Target, the plasmid maintenance system killer protein from Posidoniimonas corsicana (possibly one domain of it): MEVRHVDSDLEDAERNPEYRGALDRKRLRDFRKVMNVLRQVSNETELLRFRSLNYERLKGKRKHEHSVRTNKQWRLIFEIEKRGGPNNNVLVIKGIEDYH

Starting nanobody: EVQLVESGGGLVEAGGSLRLSCVASGLTLGSSESAWFRQVPGQEREFVSHIRRGDDYTYYADSVKGRFTISRDNAKNAMYLQMNELKPDDTAVYYCAARRPGVGFLLRSPGGAFWGQGTQVTVSS

Predicted structure:
Amino acid sequence: MEVRHVDSDLEDAERNPEYRGALDRKRLRDFRKVMNVLRQVSNETELLRFRSLNYERLKGKRKHEHSVRTNKQWRLIFEIEKRGGPNNNVLVIKGIEDYH
Amino acid sequence: EVQLVESGGGLVEAGGSLRLSCVASGLTLGSSESAWFRQVPGQEREFVSHIRRGDDYTYYADSVKGRFTISRDNAKNAMYLQMNELKPDDTAVYYCAARRPGVGFLLRSPGGAFWGQGTQVTVSS
Repeated sequence: MEVRHVDSDLEDAERNPEYRGALDRKRLRDFRKVMNVLRQVSNETELLRFRSLNYERLKGKRKHEHSVRTNKQWRLIFEIEKRGGPNNNVLVIKGIEDYH
Repeated sequence: EVQLVESGGGLVEAGGSLRLSCVASGLTLGSSESAWFRQVPGQEREFVSHIRRGDDYTYYADSVKGRFTISRDNAKNAMYLQMNELKPDDTAVYYCAARRPGVGFLLRSPGGAFWGQGTQVTVSS
């Protein structure tokens, strides 16, 4: 899917080979693997095939938000922007948060 | 010492407009990830809008998209939130927040962010 980052630090972490920021090497690798999957799927429902991602839609006031796990502690939060036509949606990456 | 000071809150009738300002000292907003959040007592702080450093890409929560506009004036070291078509559900304390580059990646977390004291916005029906 097409991806847009809200946070410049996360965009830098995904795309900059010279990244120097908050994610250590192991966390960076985990994050980039998840981002690769997000970019390869045609739509968000395909994420259900990746059981380790634990894809879910959040509840209540956050029902417009979606999450996948990057590791045991953190989850990536994104929204889906409809662009018209099937498989034209955009993943809007909002950030990473502690899974509690 | 970093300080963020919000202003421009107040009481307004539904359908009205307000413009919030956030002036920073000790931190350059043009080099920072900057955002507005809001909070209703008894609820978690809610994301409203974000403006990226560098390319000034703007992002909005669905609840405010098309009604609110975030902007930044680097010469004044200030950021603004123009709020149009206000609804009673927009009633909250509004906070500006900023982070230095590379400090954090948690948009929804206050970790690594500097916060203002907040400004009350009340929208009457």

The site includes the target's stretch from R4 to E11, where hydrophobic V6 sits beside acidic D7, D9 and E11, and a target strand running from V92 to E97. The nanobody meets these mainly with CDR2 and CDR3. Numbering is sequential along each chain rather than by an antibody scheme, and all swaps are in the binder. Every structure here, like every gain or loss in binding, is a computed estimate rather than a measurement.

The first candidate is L106N/L107V in CDR3, where L106 rests on target I96 and L107 on target K94 and G95. Given these swaps, the variant is expected to bind better than the starting design. N106 only grazes the target, but V107 sits against target V6 and K94 and makes a backbone-to-backbone hydrogen bond with the latter. That pairing may outweigh the loss of R52's hydrogen bond to target S8 and R108's salt bridge to target E97, though neither swap is tested alone. Both go into the parent sequence, the best design so far.

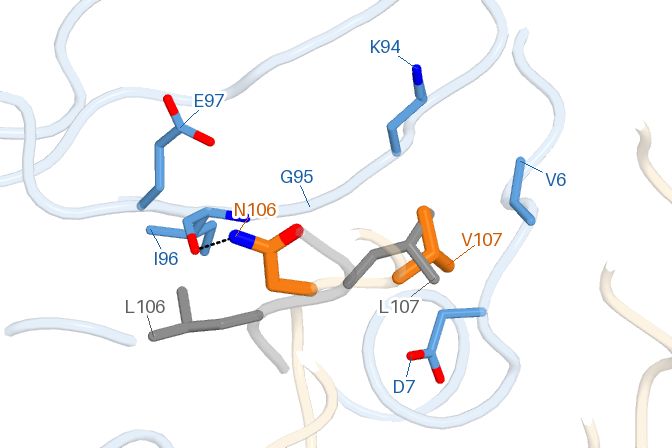
L106N/L107V beside target V6, D7 and K94 to E97, with old side chains gray, new ones orange and target residues blue. The close-ups each come from a single predicted structure, whose polar contacts are dashed; the text follows the consensus of the predictions, so the two can differ.

Y59F removes the hydroxyl from a CDR2 tyrosine that lies against target V6, V92 and K94 and hydrogen-bonds to target E79. The predicted effect is that binding gets much weaker. No reliable bound arrangement emerges, so losing the bond to E79 is only a possible cause, and only in this sequence context.

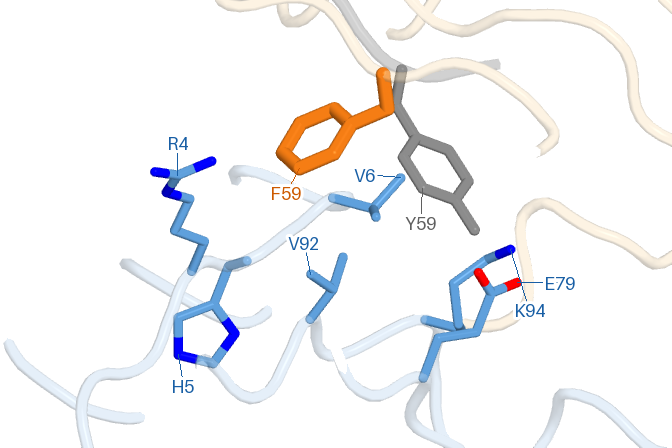
Y59F with target V6, E79, V92 and K94.

Y57L replaces another CDR2 tyrosine, which leans on target R4. Under this swap, predicted affinity moves sharply downward. The complex cannot be modelled with confidence, but leucine may be a poor substitute for a flat, polar-tipped ring beside an arginine.

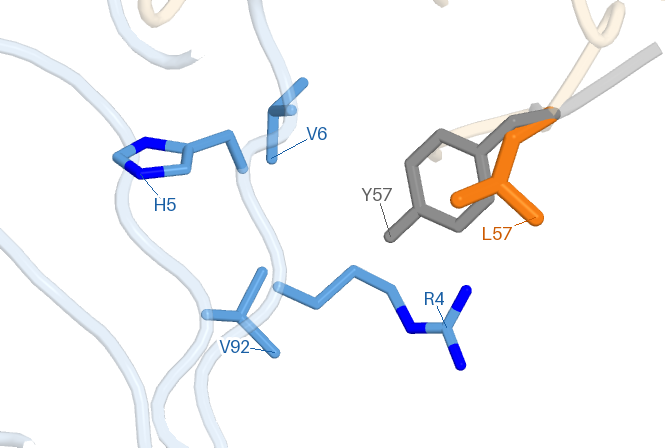
Y57L with target R4, H5, V6 and V92.

R108N changes a CDR3 arginine that forms a salt bridge with target E65, but also presses on target R62 and lies near target K94, both positive like itself. Given R108N, the variant is expected to surpass the parent sequence in binding. The asparagine hydrogen-bonds to target E65 and K94, and binder R52 regains its bond to target S8. A neutral amide plausibly suits this patch of mixed charge because it can engage both signs without repulsion. N108 is carried forward.

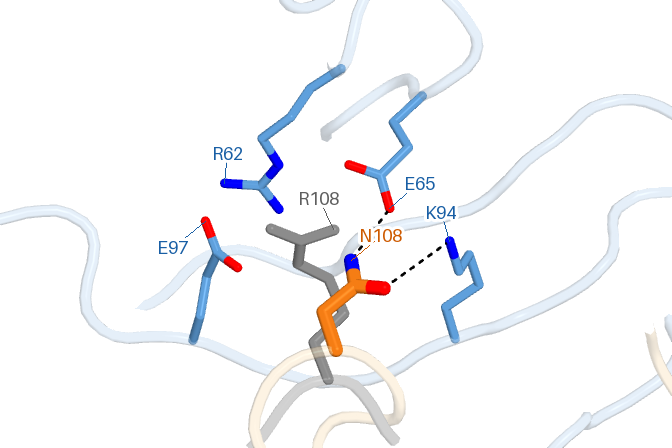
R108N among target R62, E65, K94 and E97.

R99H/G104Y alters two CDR3 residues: R99 forms salt bridges with target D7 and D9, while G104 just brushes target D9 and A22. The predicted effect is much weaker binding. Both new side chains only skim the two aspartates, and added contact between binder R52 and target S8 does not compensate. Histidine is shorter than arginine and mostly uncharged, so lost charge pairing is a reasonable suspect, though the tyrosine may contribute.

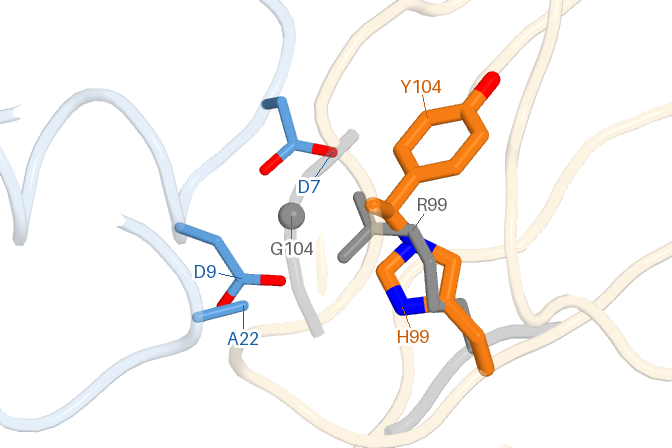
R99H/G104Y near target D7, D9 and A22.

In Y59T/V103Y, the outgoing tyrosine contacts target V6, V92 and E79, and the CDR3 valine lightly touches target D9 and A22. Under this pair, computed affinity drops steeply. There is no trustworthy structure to inspect; threonine may cover too little of the target's valines, or the new tyrosine may crowd the loop.

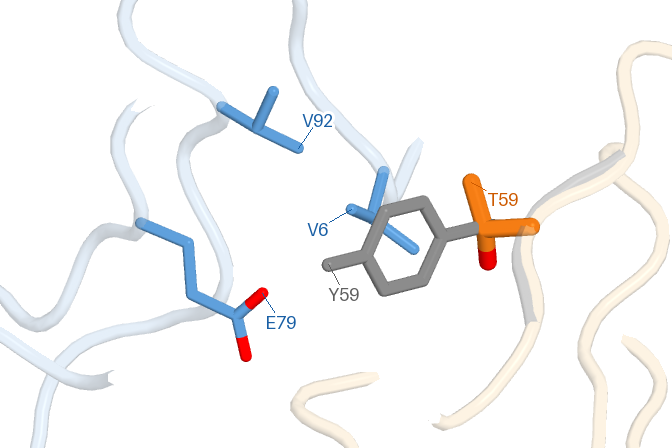
The Y59T swap with target V6, E79 and V92.

P101Y replaces a CDR3 proline that has only glancing contact with target D9. Given this swap, the variant is expected to bind far less well than the parent sequence. Its placement is uncertain, and the old contact explains little. Perhaps proline helps hold the loop in shape.

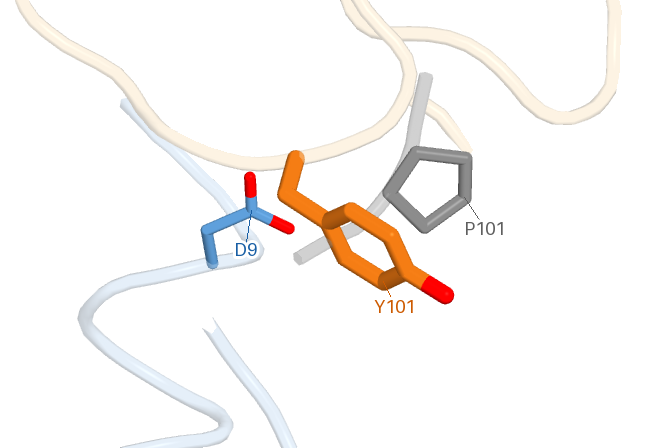
P101Y beside target D9.

Y59F/N108G changes both the tyrosine that meets target V6, V92 and E79 and the asparagine bonded to target E65 and K94. The expected effect is that binding weakens greatly. No dependable complex is obtained. Both swaps remove hydrogen-bonding groups, which may matter, but their shares cannot be separated.

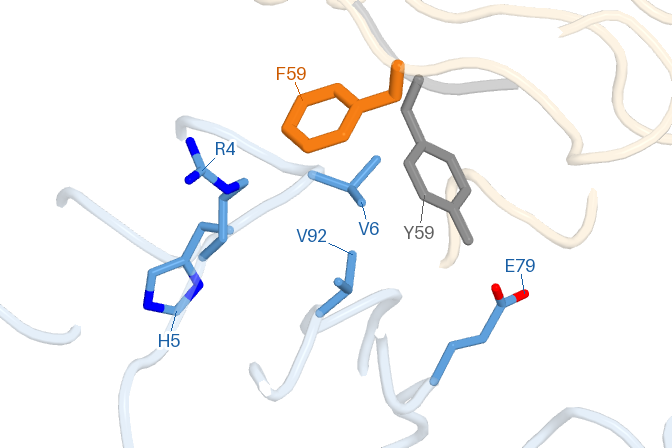
The Y59F swap with target R4 to V6, E79 and V92.

R99Y/V103A revisits the arginine paired with target D7 and D9, along with the valine skimming target D9 and A22. Under these swaps, modelled affinity falls a long way. Y99 finds no steady partner and A103 only brushes target D9, while binder E33 and R52 lose hydrogen bonds to target S8. As with histidine at 99, removing the positive charge beside the aspartates is a plausible cause, though again not an isolated one.

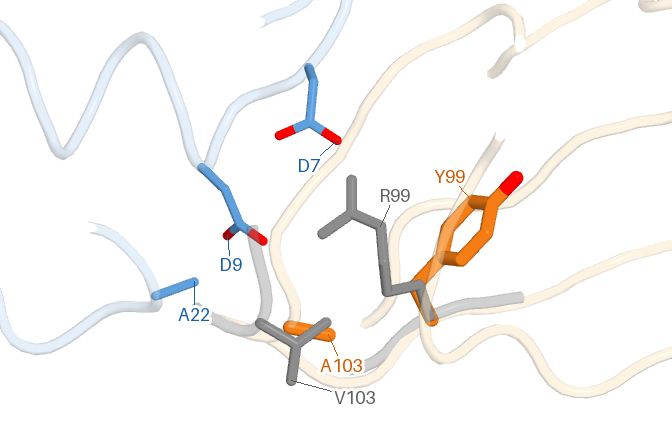
R99Y/V103A with target D7, D9 and A22.

Y57F/G102P combines a swap at the tyrosine on target R4 with one at a CDR3 glycine whose backbone hydrogen-bonds to target D9 and A22. Given both, the variant is expected to fall far short of the parent sequence in binding. Its bound position is unresolved. Proline lacks a backbone NH and cannot adopt many of glycine's conformations, so it may disrupt those bonds, although the lost hydroxyl at 57 could also count.

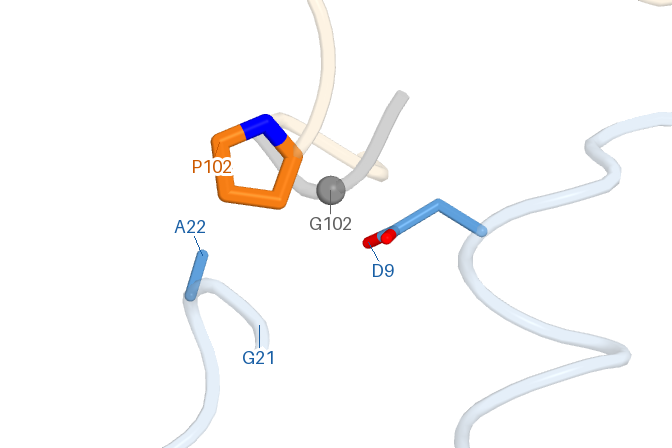
The G102P swap with target D9, G21 and A22.

R52V removes a well-connected CDR2 arginine. On the target, it hydrogen-bonds to S8 and the H5 backbone, lies against V6 and forms a salt bridge with E11. The computed effect is that binding gets far weaker. No convincing complex emerges, but a short, nonpolar valine presumably cannot replace that polar network.

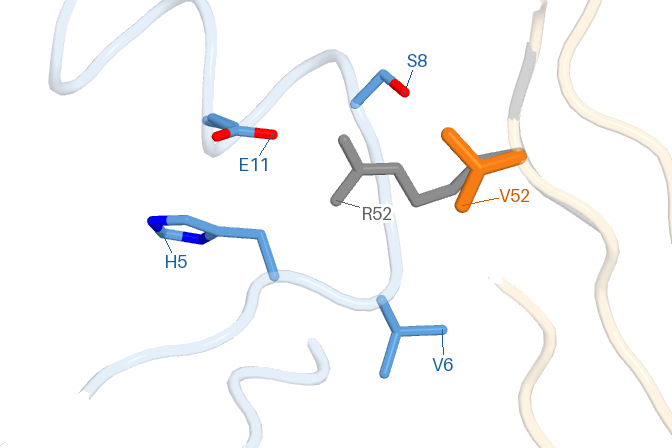
R52V with target H5, V6, S8 and E11.

G104D/N108F replaces the glycine close to target D9 and A22 and the asparagine bonded to target E65 and K94. Under this pair, predicted affinity moves steeply downward. With the geometry unsettled, either swap could be responsible: aspartate brings negative charge toward target D9, and phenylalanine gives up the amide's hydrogen bonds.

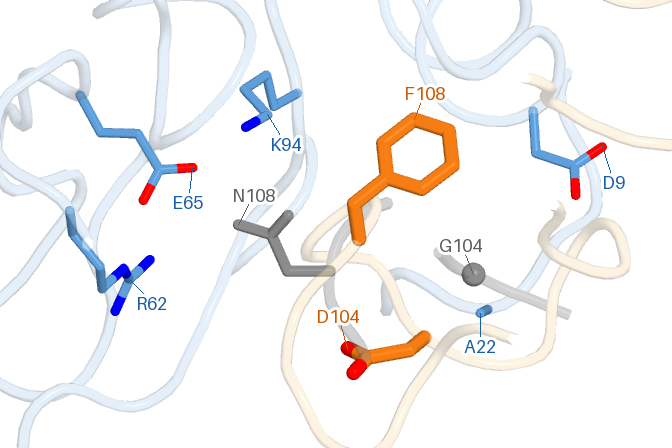
G104D/N108F with target D9, A22, R62, E65 and K94.

N108L changes only that asparagine, putting a similarly sized hydrocarbon in place of the partner of target E65 and K94. Given N108L, the variant is expected to fall short of the parent sequence in binding. Leucine nestles against target I77 and K94, and binder Y59 and N106 gain contacts along the target's K94 to I96 stretch. The extra contact apparently does not repay the hydrogen bonds lost at 108.

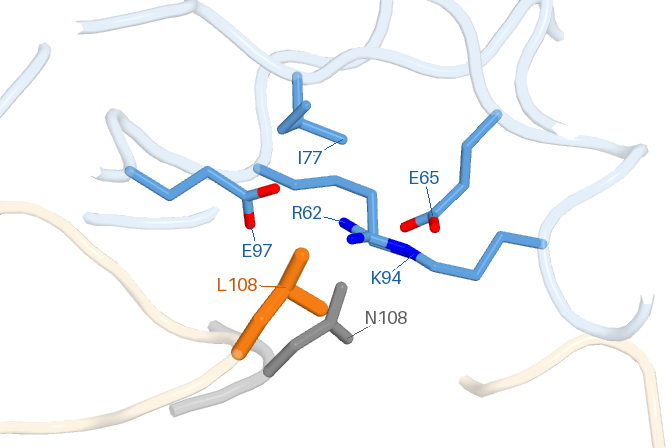
N108L with target R62, E65, I77, K94 and E97.

R52K/V103H swaps the arginine engaging target H5, V6, S8 and E11, plus the valine near target D9 and A22. The predicted effect is a large loss of binding strength. The variant cannot be placed reliably. Lysine keeps the charge but lacks arginine's broad, hydrogen-bonding head, which may be the problem, unless the histidine is to blame.

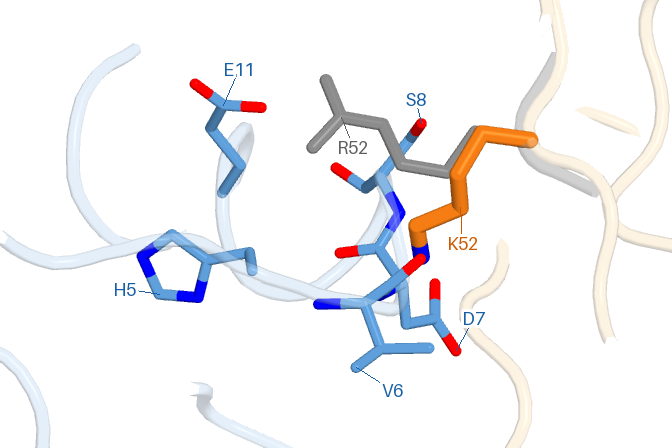
The R52K swap with target H5 to S8 and E11.

R52H/F105Y changes the same arginine along with a CDR3 phenylalanine that, in the parent sequence, loosely contacts target D7, L10 and K94 to I96. Under these swaps, computed affinity declines sharply. Again there is no credible bound structure. Histidine probably lacks the reach and charge used at 52, and the effect of the added hydroxyl at 105 remains unknown.

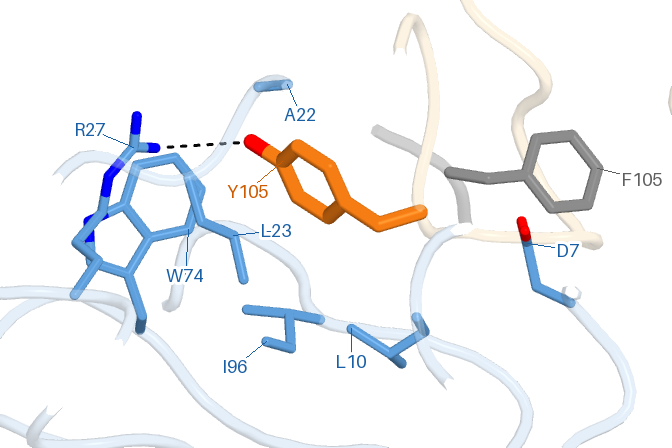
The F105Y swap with target L10, A22, L23, R27, W74 and I96.

Y59F/V103A trims the tyrosine that rests on target V6 and V92 and bonds to target E79, and shortens the valine grazing target D9 and A22. Given this pair, the variant is expected to far surpass the parent sequence in binding. F59 fits against target V6, E79, V92 and K94, and the A103 backbone hydrogen-bonds to target D9. Binder V107 gains contact with target D7, while binder H50 loses its bond to the backbone of target V6.

The smaller alanine may let CDR3 settle closer to the target. Still, both swaps have appeared in poor candidates: V103A when R99 is also replaced, and Y59F when 108 is arginine or glycine. Their value seems to depend on context, and neither can take sole credit. Both join the parent sequence.

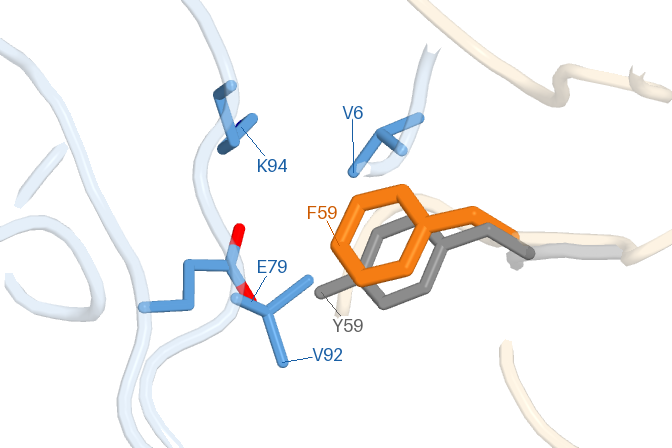
The Y59F swap beside target V6, E79, V92 and K94.

F59L/G104P replaces the ring now lying on target V6, E79, V92 and K94, and a glycine whose backbone now bonds to target D9. The expected effect is that binding gets much weaker. No clear binding mode appears. Leucine may fill the ring's place poorly, or proline may distort the backbone around target D9.

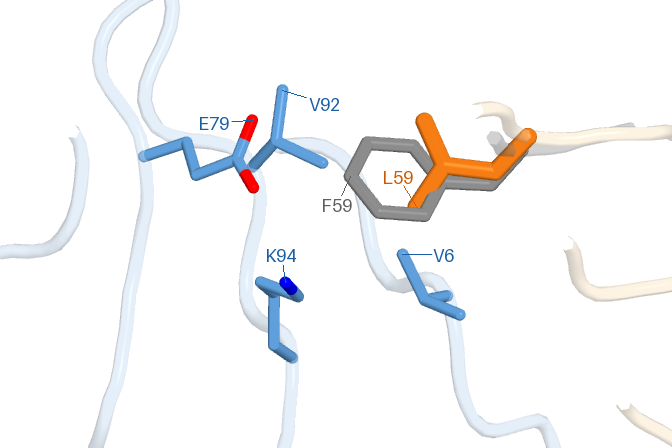
The F59L swap with target V6, E79, V92 and K94.

The best design overall carries Y59F/V103A/L106N/L107V/R108N, has a confidently modelled interface and is predicted to bind far better than the start: EVQLVESGGGLVEAGGSLRLSCVASGLTLGSSESAWFRQVPGQEREFVSHIRRGDDYTFYADSVKGRFTISRDNAKNAMYLQMNELKPDDTAVYYCAARRPGAGFNVNSPGGAFWGQGTQVTVSS

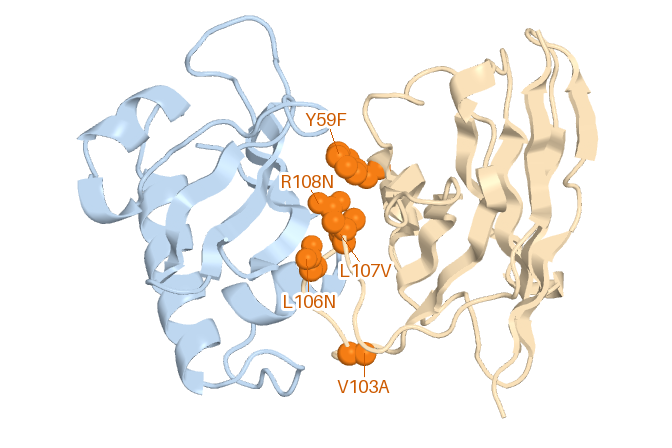
The whole final complex, with the target pale blue, the binder pale orange and side chains that differ from the start as orange spheres.

For this target, the predictions favor arginines facing the acidic stretch: binder R52 at target E11, R99 at target D7 and D9, and the untested R53 at target D9. They also favor a compact glycine-alanine-glycine run at binder 102 to 104, whose backbone bonds to target D9.

Along the target strand, the preferred binder pairs backbone to backbone, F105 with target I96 and V107 with target K94, with asparagine between them. At binder 108, a neutral amide suits target E65 and K94 better than arginine or leucine does. In CDR2, the models favor aromatic rings around target V6: tyrosine at 57, and phenylalanine at 59 when accompanied by A103 and N108.

The predictions argue against replacing binder R52, R99 or P101, or giving up the rings at 57 and 59. Bulky, acidic or proline residues within binder 102 to 104 also look best avoided, though that evidence comes entirely from paired swaps.